Side-chain edits in a nanobody modelled against a DUF2195 protein

The target was a DUF2195 domain-containing protein from Uliginosibacterium, with the sequence: MPMPARSLIKTVTLALLLPGMAMAAPQLRLHNALAKCVSIEMTPPQSRHQQLILEADFRIKQATAACGCTSMRVAWHSELAGETLSQERFSLSGNTHKRLVLGATDRTQGLRELNLHFSCAAE

The starting binder was a nanobody, numbered here sequentially along its chain: QVQLVESGGGLVQAGGSLRLSCAASGRTFSIASMGWFRQAPGKERESVAAIFWISGSTHYADSVKGRFTISRDNSKNTVYLQMNSLKPEDTAVYYCAAFVWTEDDDGTYNLYWGQGTQVTVSS

Modelled complex:
Amino acid sequence: MPMPARSLIKTVTLALLLPGMAMAAPQLRLHNALAKCVSIEMTPPQSRHQQLILEADFRIKQATAACGCTSMRVAWHSELAGETLSQERFSLSGNTHKRLVLGATDRTQGLRELNLHFSCAAE
Amino acid sequence: QVQLVESGGGLVQAGGSLRLSCAASGRTFSIASMGWFRQAPGKERESVAAIFWISGSTHYADSVKGRFTISRDNSKNTVYLQMNSLKPEDTAVYYCAAFVWTEDDDGTYNLYWGQGTQVTVSS
Repeated sequence: MPMPARSLIKTVTLALLLPGMAMAAPQLRLHNALAKCVSIEMTPPQSRHQQLILEADFRIKQATAACGCTSMRVAWHSELAGETLSQERFSLSGNTHKRLVLGATDRTQGLRELNLHFSCAAE
Repeated sequence: QVQLVESGGGLVQAGGSLRLSCAASGRTFSIASMGWFRQAPGKERESVAAIFWISGSTHYADSVKGRFTISRDNSKNTVYLQMNSLKPEDTAVYYCAAFVWTEDDDGTYNLYWGQGTQVTVSS
């Protein structure tokens, strides 16, 4: 039985928005389990074709084995309130540029905090 | 928090040039990246250009490659957009965006927007 999505009082921010003031924009929290080995730079995200997208550069500071990885395979996933929205595994053999599709914009809007997790890939 | 102030918009004839500036200010914060977005009437906001703050790497929309150049001045927390060979299709409100750390080392990134500056290219 489908239940109607009911946002009772959930998006309650009735903030008076003044010119030049930041809106309640999505926040992104990066959980980089490999931070000692891999730095991540990310562009400001954009919505395109109803997907939230950003560009990311992965720069190797030291071999991922020093951070406990058993291979060059790494993974990222985006998550909102415990639900995975998007994910990808890839080989990180050198500095790498990737476009990340973080999830549908209707899932990522509002006062919600989007989490991006980066780690070794499971073997 | 962080405020973004754009300047440099205006009216220009096709083939002309404009230079946009966007200065970030506020209490102690770290810029991860900044970018320019634009929105024409009836269209979805689109990314124009972005720059990673640490590496200096740049990204451009296909429609502006070769005509627009993004650059930064780290000492002024300022990003610039040099817009050459302007076309009527470039007419839009141009928004500065910044992805910044304003929290401690827990990896939270916040997206801030400027109020926008109008660019009008007459034929």

Every structure and binding outcome described below was computed, and none was measured.

In the first round, Ile54 in the binder's CDR2 was changed to Asp, and predicted binding was much weaker. The backbone hydrogen bond to target Glu41 survived, but the new carboxylate lay near that residue's negative charge, and the nanobody shifted on the target. Repulsion may have contributed in this pose. The starting sequence remained the working design.

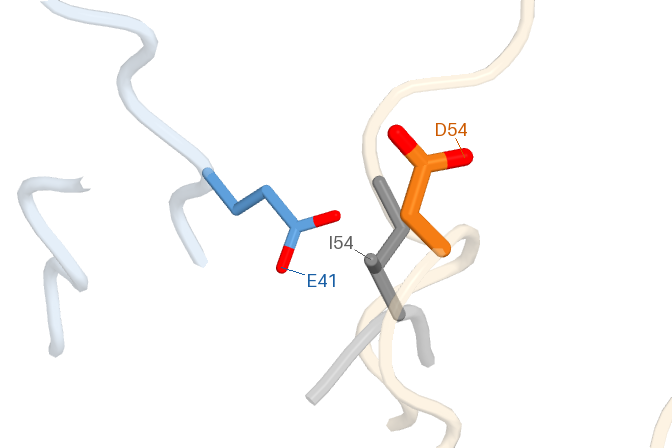
Ile54 to Asp beside target Glu41, with the old side chain in gray, the new one in orange and the target in blue. Here and below, any dashes link polar atoms that lie close in one sampled model; the text goes by what most predictions agree on, which may be fewer bonds.

Round two changed Thr108 to Ile in CDR3, an edit expected to reduce affinity. The threonine had formed a hydrogen bond with target Arg29, whereas isoleucine, lacking a hydroxyl, could only rest against it. Nearby, binder Asn110 lost its packing against target Gln27. The edit was set aside.

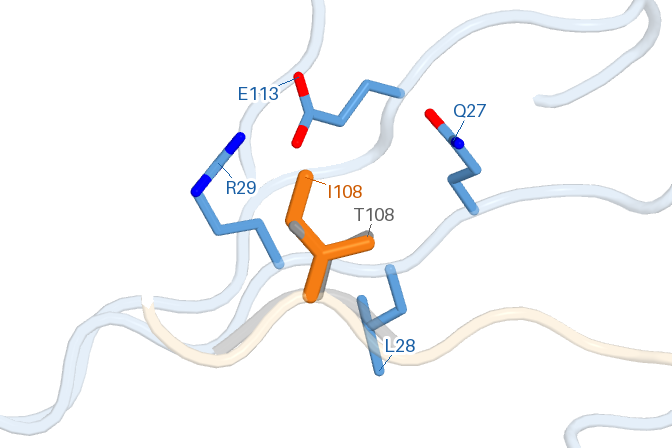
Thr108 to Ile, with target Gln27, Leu28 and Arg29.

The third round combined Trp53 to Lys in CDR2 with Ala97 to Ile in CDR3 and gave a far poorer predicted binder. Position 53 only grazed target Glu41 before and after. Ile97 met target Pro44 as alanine had, but binder Phe37 lost contact with that proline while binder Leu111 gained it. Crowding around the proline was a possible cause, although the effects of the edits could not be separated. Neither was kept.

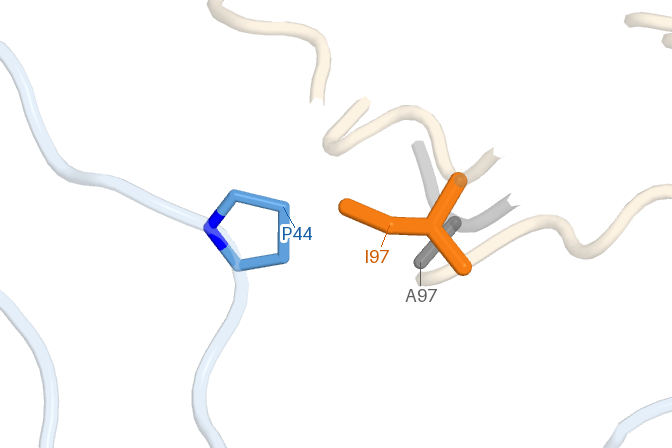
Ala97 to Ile next to target Pro44.

Round four paired Thr108 to Ile with Asn110 to Ser, both in CDR3, and the variant was predicted to bind more tightly. Ile108 lay against target Gln27 and Arg29, while Ser110 gave up the asparagine's hydrogen bond and close packing with Gln27. Binder Leu111 gained a main-chain hydrogen bond with target Pro26 and contact with target Pro44. Since Ile108 alone had been unfavorable, the serine appeared to make the difference in this pairing, perhaps because its smaller size let the loop settle along the target strand. Both edits entered the working design.

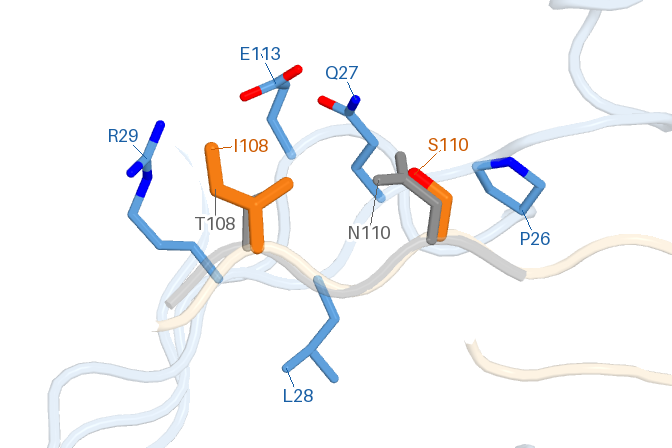
Thr108 to Ile and Asn110 to Ser along target Pro26, Gln27, Leu28 and Arg29.

In round five, Ile54 to Asp was tried on this new background and was predicted to be neutral. The aspartate again sat near the like charge of target Glu41, and this time the backbone hydrogen bond was lost. The contacts did not explain the milder outcome, but the penalty in round one evidently depended on the surrounding design. Ile54 was retained.

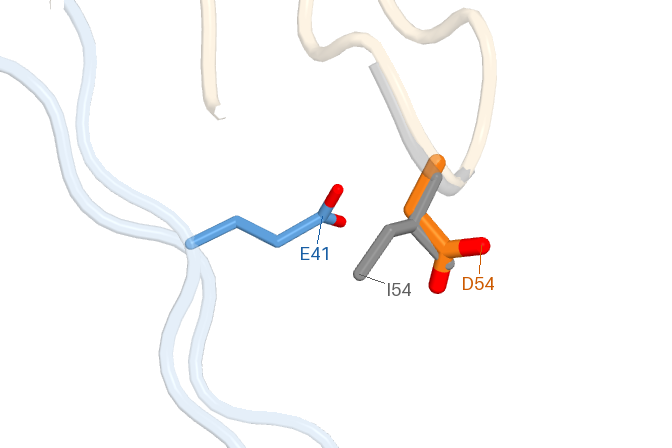
Ile54 to Asp, shown with target Glu41.

Ser33 to Thr in CDR1 and Leu111 to Tyr in CDR3, made together in round six, were predicted to be strongly deleterious. Thr33 preserved the hydrogen bond to the backbone of target Met42. Tyr111 stayed against target Pro44 and Pro45, but its main-chain partner changed from target Pro26 to Leu28. Binder Ala50, His59 and Ala97 lost their respective contacts with target Thr43, His97 and Pro44. Added bulk at either position could have loosened the fit, and both edits were dropped.

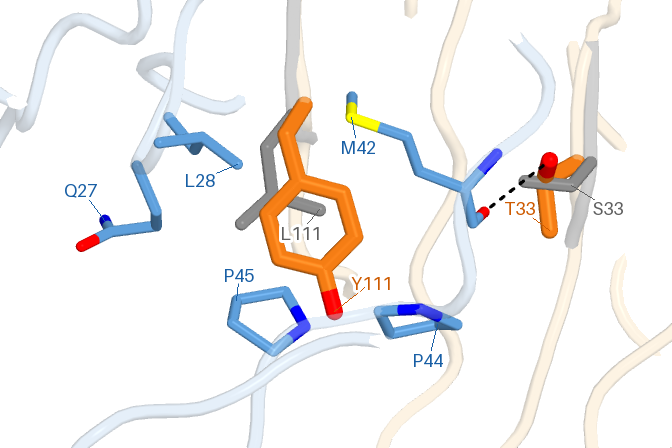
Leu111 to Tyr and Ser33 to Thr near target Leu28, Met42, Pro44 and Pro45, with the old binder laid onto the new pose.

In round seven, Phe52 to Leu in CDR2 produced a better predicted binder. Leucine covered the same target residues as the ring had, namely Glu41, Met42, Thr43 and Asp57, and binder His59 now reached target Thr43 and Glu55. The smaller hydrophobic side chain probably filled the site while leaving room for the histidine. Leu52 was carried forward.

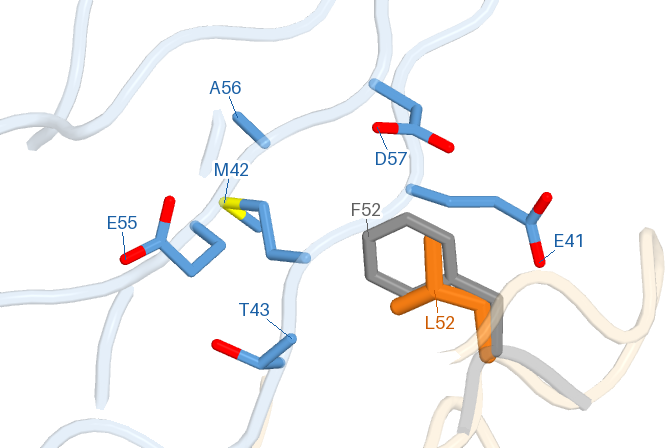
Phe52 to Leu among target Glu41, Met42, Thr43, Glu55 and Asp57.

Round eight tested Ser33 to Thr alone, and the nanobody was predicted to bind far more weakly. The hydrogen bond to the target's Met42 backbone persisted, but the binder moved. Its Gly107 paired with target Asn32 instead of Leu30, and its Tyr109 lost the main-chain bond to target Leu28. There seemed to be little room for threonine's extra methyl group, which may also have contributed to the result of round six. Serine stayed.

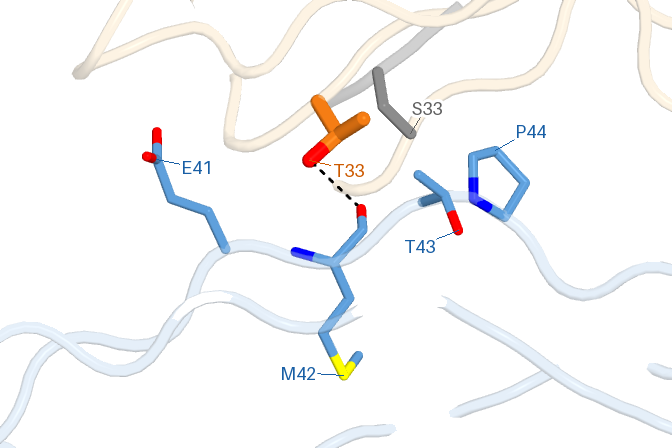
Ser33 to Thr beside target Glu41, Met42, Thr43 and Pro44.

The edit in round nine, Leu52 to Trp, was expected to reduce affinity greatly. The indole kept all of leucine's partners and extended to target Glu55 and His97, but binder His59 lost contact with target Thr43. As with phenylalanine, a large ring appeared to obstruct this neighbor, so touching more of the target brought no advantage. The working design was unchanged.

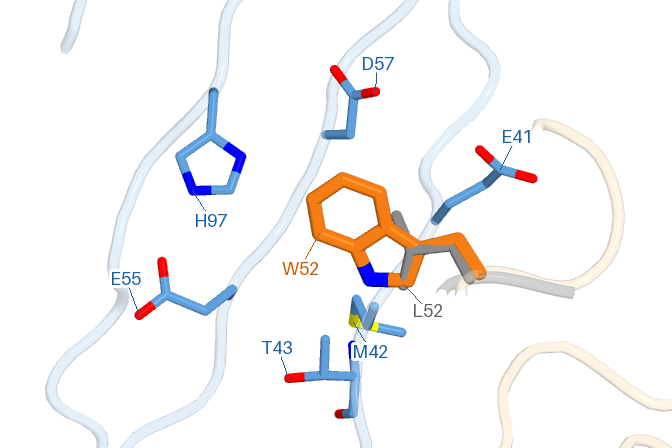
Leu52 to Trp, with target Glu41, Met42, Thr43, Glu55, Asp57 and His97.

With Leu52 to Arg in round ten, predicted binding was much weaker. Arginine formed salt bridges with target Glu41 and Asp57 but no longer lay against Met42 and Thr43. The nanobody was repositioned, and its Ile54 and Ser55 lost their backbone hydrogen bonds to target Glu41. Charge pairing apparently could not repay the loss of close fit, and leucine was kept.

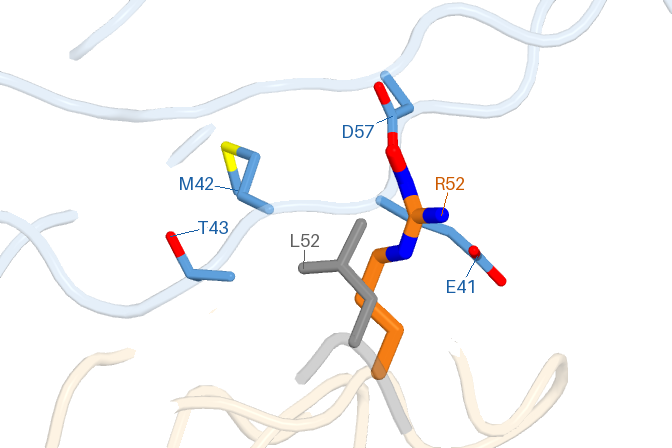
Leu52 to Arg facing target Glu41, Met42, Thr43 and Asp57.

Round eleven introduced Ser57 to Thr in CDR2 and Tyr109 to Ser in CDR3, giving a much poorer predicted binder. Thr57 lacked the serine's hydrogen bond to target Asp57. Ser109 gave up the tyrosine's hydrophobic contacts with target Leu28, Leu30 and Met42, and its backbone paired with Leu30 instead of Leu28 as the binder slid along the strand. Either edit could have been responsible, and neither was adopted.

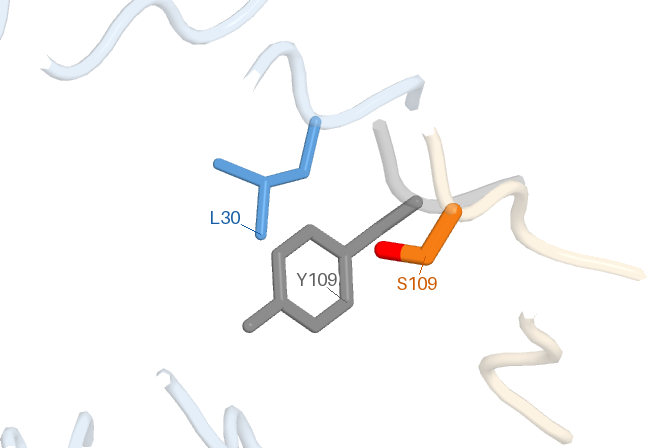
Tyr109 to Ser near target Leu30, with the old binder superimposed on the new pose.

In round twelve, the CDR3 edits Tyr109 to Gly and Ser110 to Thr were together predicted to be highly deleterious. Gly109 kept neither the ring's packing nor the main-chain bond to target Leu28. Thr110 lacked a hydrogen bond to target Gln27 that Ser110 had by then acquired in the working design. The binder also moved, drawing its Phe99 away from target Pro44 and Pro45. Glycine's flexibility may have undermined the strand pairing, though its effect was not isolated. The pair was discarded.

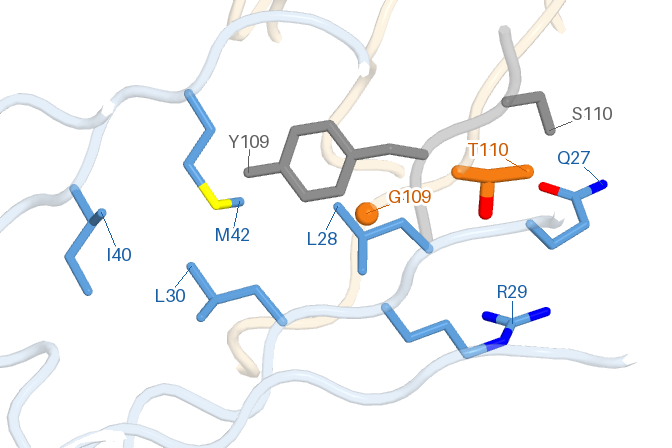
Tyr109 to Gly and Ser110 to Thr, with target Gln27, Leu28, Arg29, Leu30 and Met42.

Trp53 to Asn in CDR2, the edit of round thirteen, left predicted binding essentially unchanged. Tryptophan had only brushed target Glu41, and asparagine made a backbone hydrogen bond to it. The large ring therefore seemed to contribute little to the interface, but the edit offered no clear gain and was not retained.

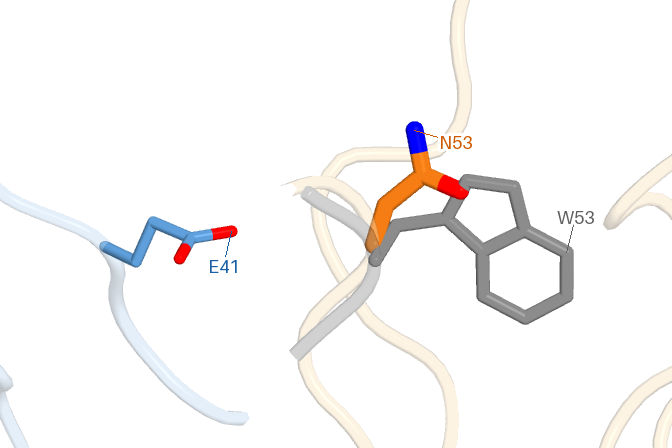
Trp53 to Asn next to target Glu41.

Round fourteen changed Ser55 to Asp in CDR2, which was expected to reduce affinity sharply. Serine had hydrogen-bonded to target Glu41 through both its backbone and its hydroxyl. The variant could not be placed reliably on the target, so its contacts were unknown. Replacing a hydrogen-bond donor with a negative charge beside a glutamate was a plausible cause, and Ser55 remained.

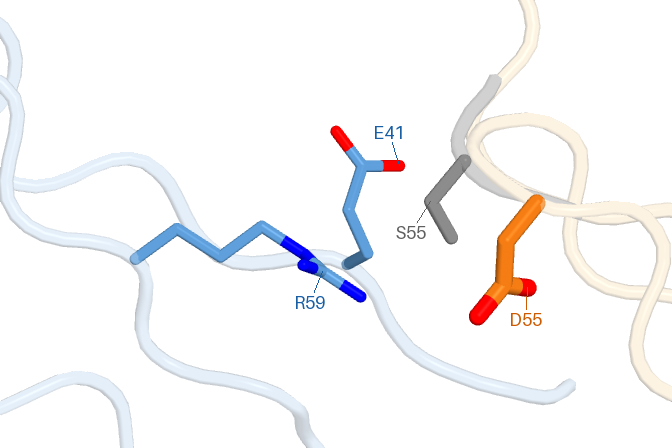
Ser55 to Asp, with target Glu41 and Arg59.

In round fifteen, Trp53 to Asn was combined with Tyr109 to Ala, and the pair was predicted to be neutral. Asn53 made only marginal contact with target Glu41. Ala109 kept the main-chain bond to target Leu28 and still touched Leu30, while binder Trp101 gained contacts with target Leu30 and Met42. This suggested that the tyrosine ring was dispensable when the backbone pairing held and another side chain covered the hydrophobic patch. The working design stayed as it was.

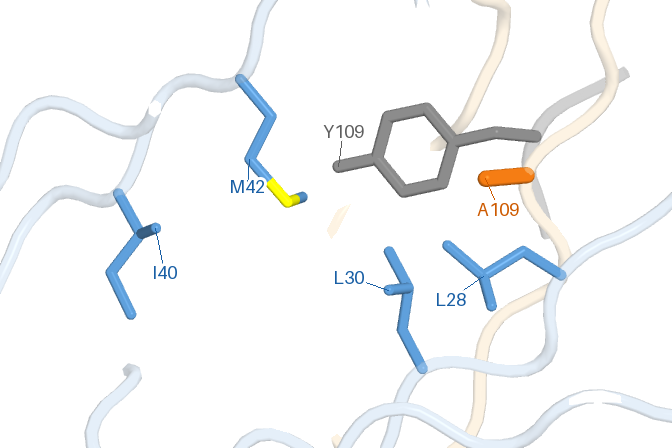
Tyr109 to Ala among target Leu28, Leu30, Ile40 and Met42.

Round sixteen changed Phe99 to Asn in CDR3, and the variant was predicted to bind much more weakly. Phenylalanine had spanned target Leu28, Met42, Pro44 and Pro45. Asparagine retained only Pro44 among these and added a hydrogen bond to the backbone of target Thr43, apparently a poor exchange for burying so much nonpolar surface. Phe99 was kept.

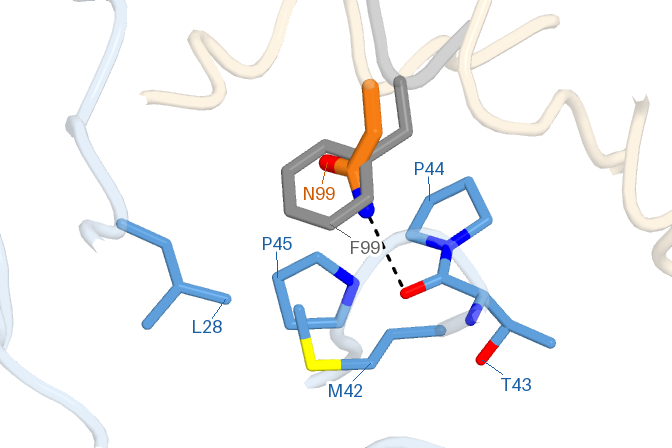
Phe99 to Asn, with target Leu28, Met42, Thr43, Pro44 and Pro45.

The best design overall carried Phe52 to Leu, Thr108 to Ile and Asn110 to Ser. It was a far better predicted binder than the starting nanobody, with a confidently modelled interface, and its sequence was: QVQLVESGGGLVQAGGSLRLSCAASGRTFSIASMGWFRQAPGKERESVAAILWISGSTHYADSVKGRFTISRDNSKNTVYLQMNSLKPEDTAVYYCAAFVWTEDDDGIYSLYWGQGTQVTVSS

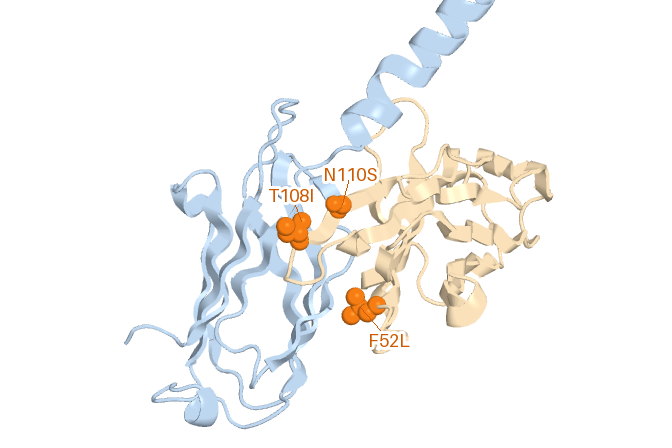
The whole final complex, with the target in pale blue, the binder in pale orange and side chains differing from the start as orange spheres.

Taken together, the predictions favored a binder whose CDR3 ran alongside a target strand, with the backbones of binder Gly107 and Tyr109 bonded to target Leu30 and Leu28. They favored a large hydrophobic residue, phenylalanine, at binder position 99 to cover target Leu28, Met42, Pro44 and Pro45. Isoleucine at binder position 108 was preferred only with the small serine at 110. Position 109 tolerated alanine when the strand pairing survived, whereas paired edits placing serine or glycine there fared badly.

In the other binder loops, the models preferred a small, unbranched serine at 33 against the target's Met42 backbone, a medium-sized aliphatic leucine at 52, and a hydrogen-bonding serine at 55 facing target Glu41. Position 53 did not need its ring. The predictions argued against extra bulk at 33, aromatic rings or arginine at 52, a small polar residue at 99, and aspartate near target Glu41, which was costly at binder position 55 and, in one background, at 54.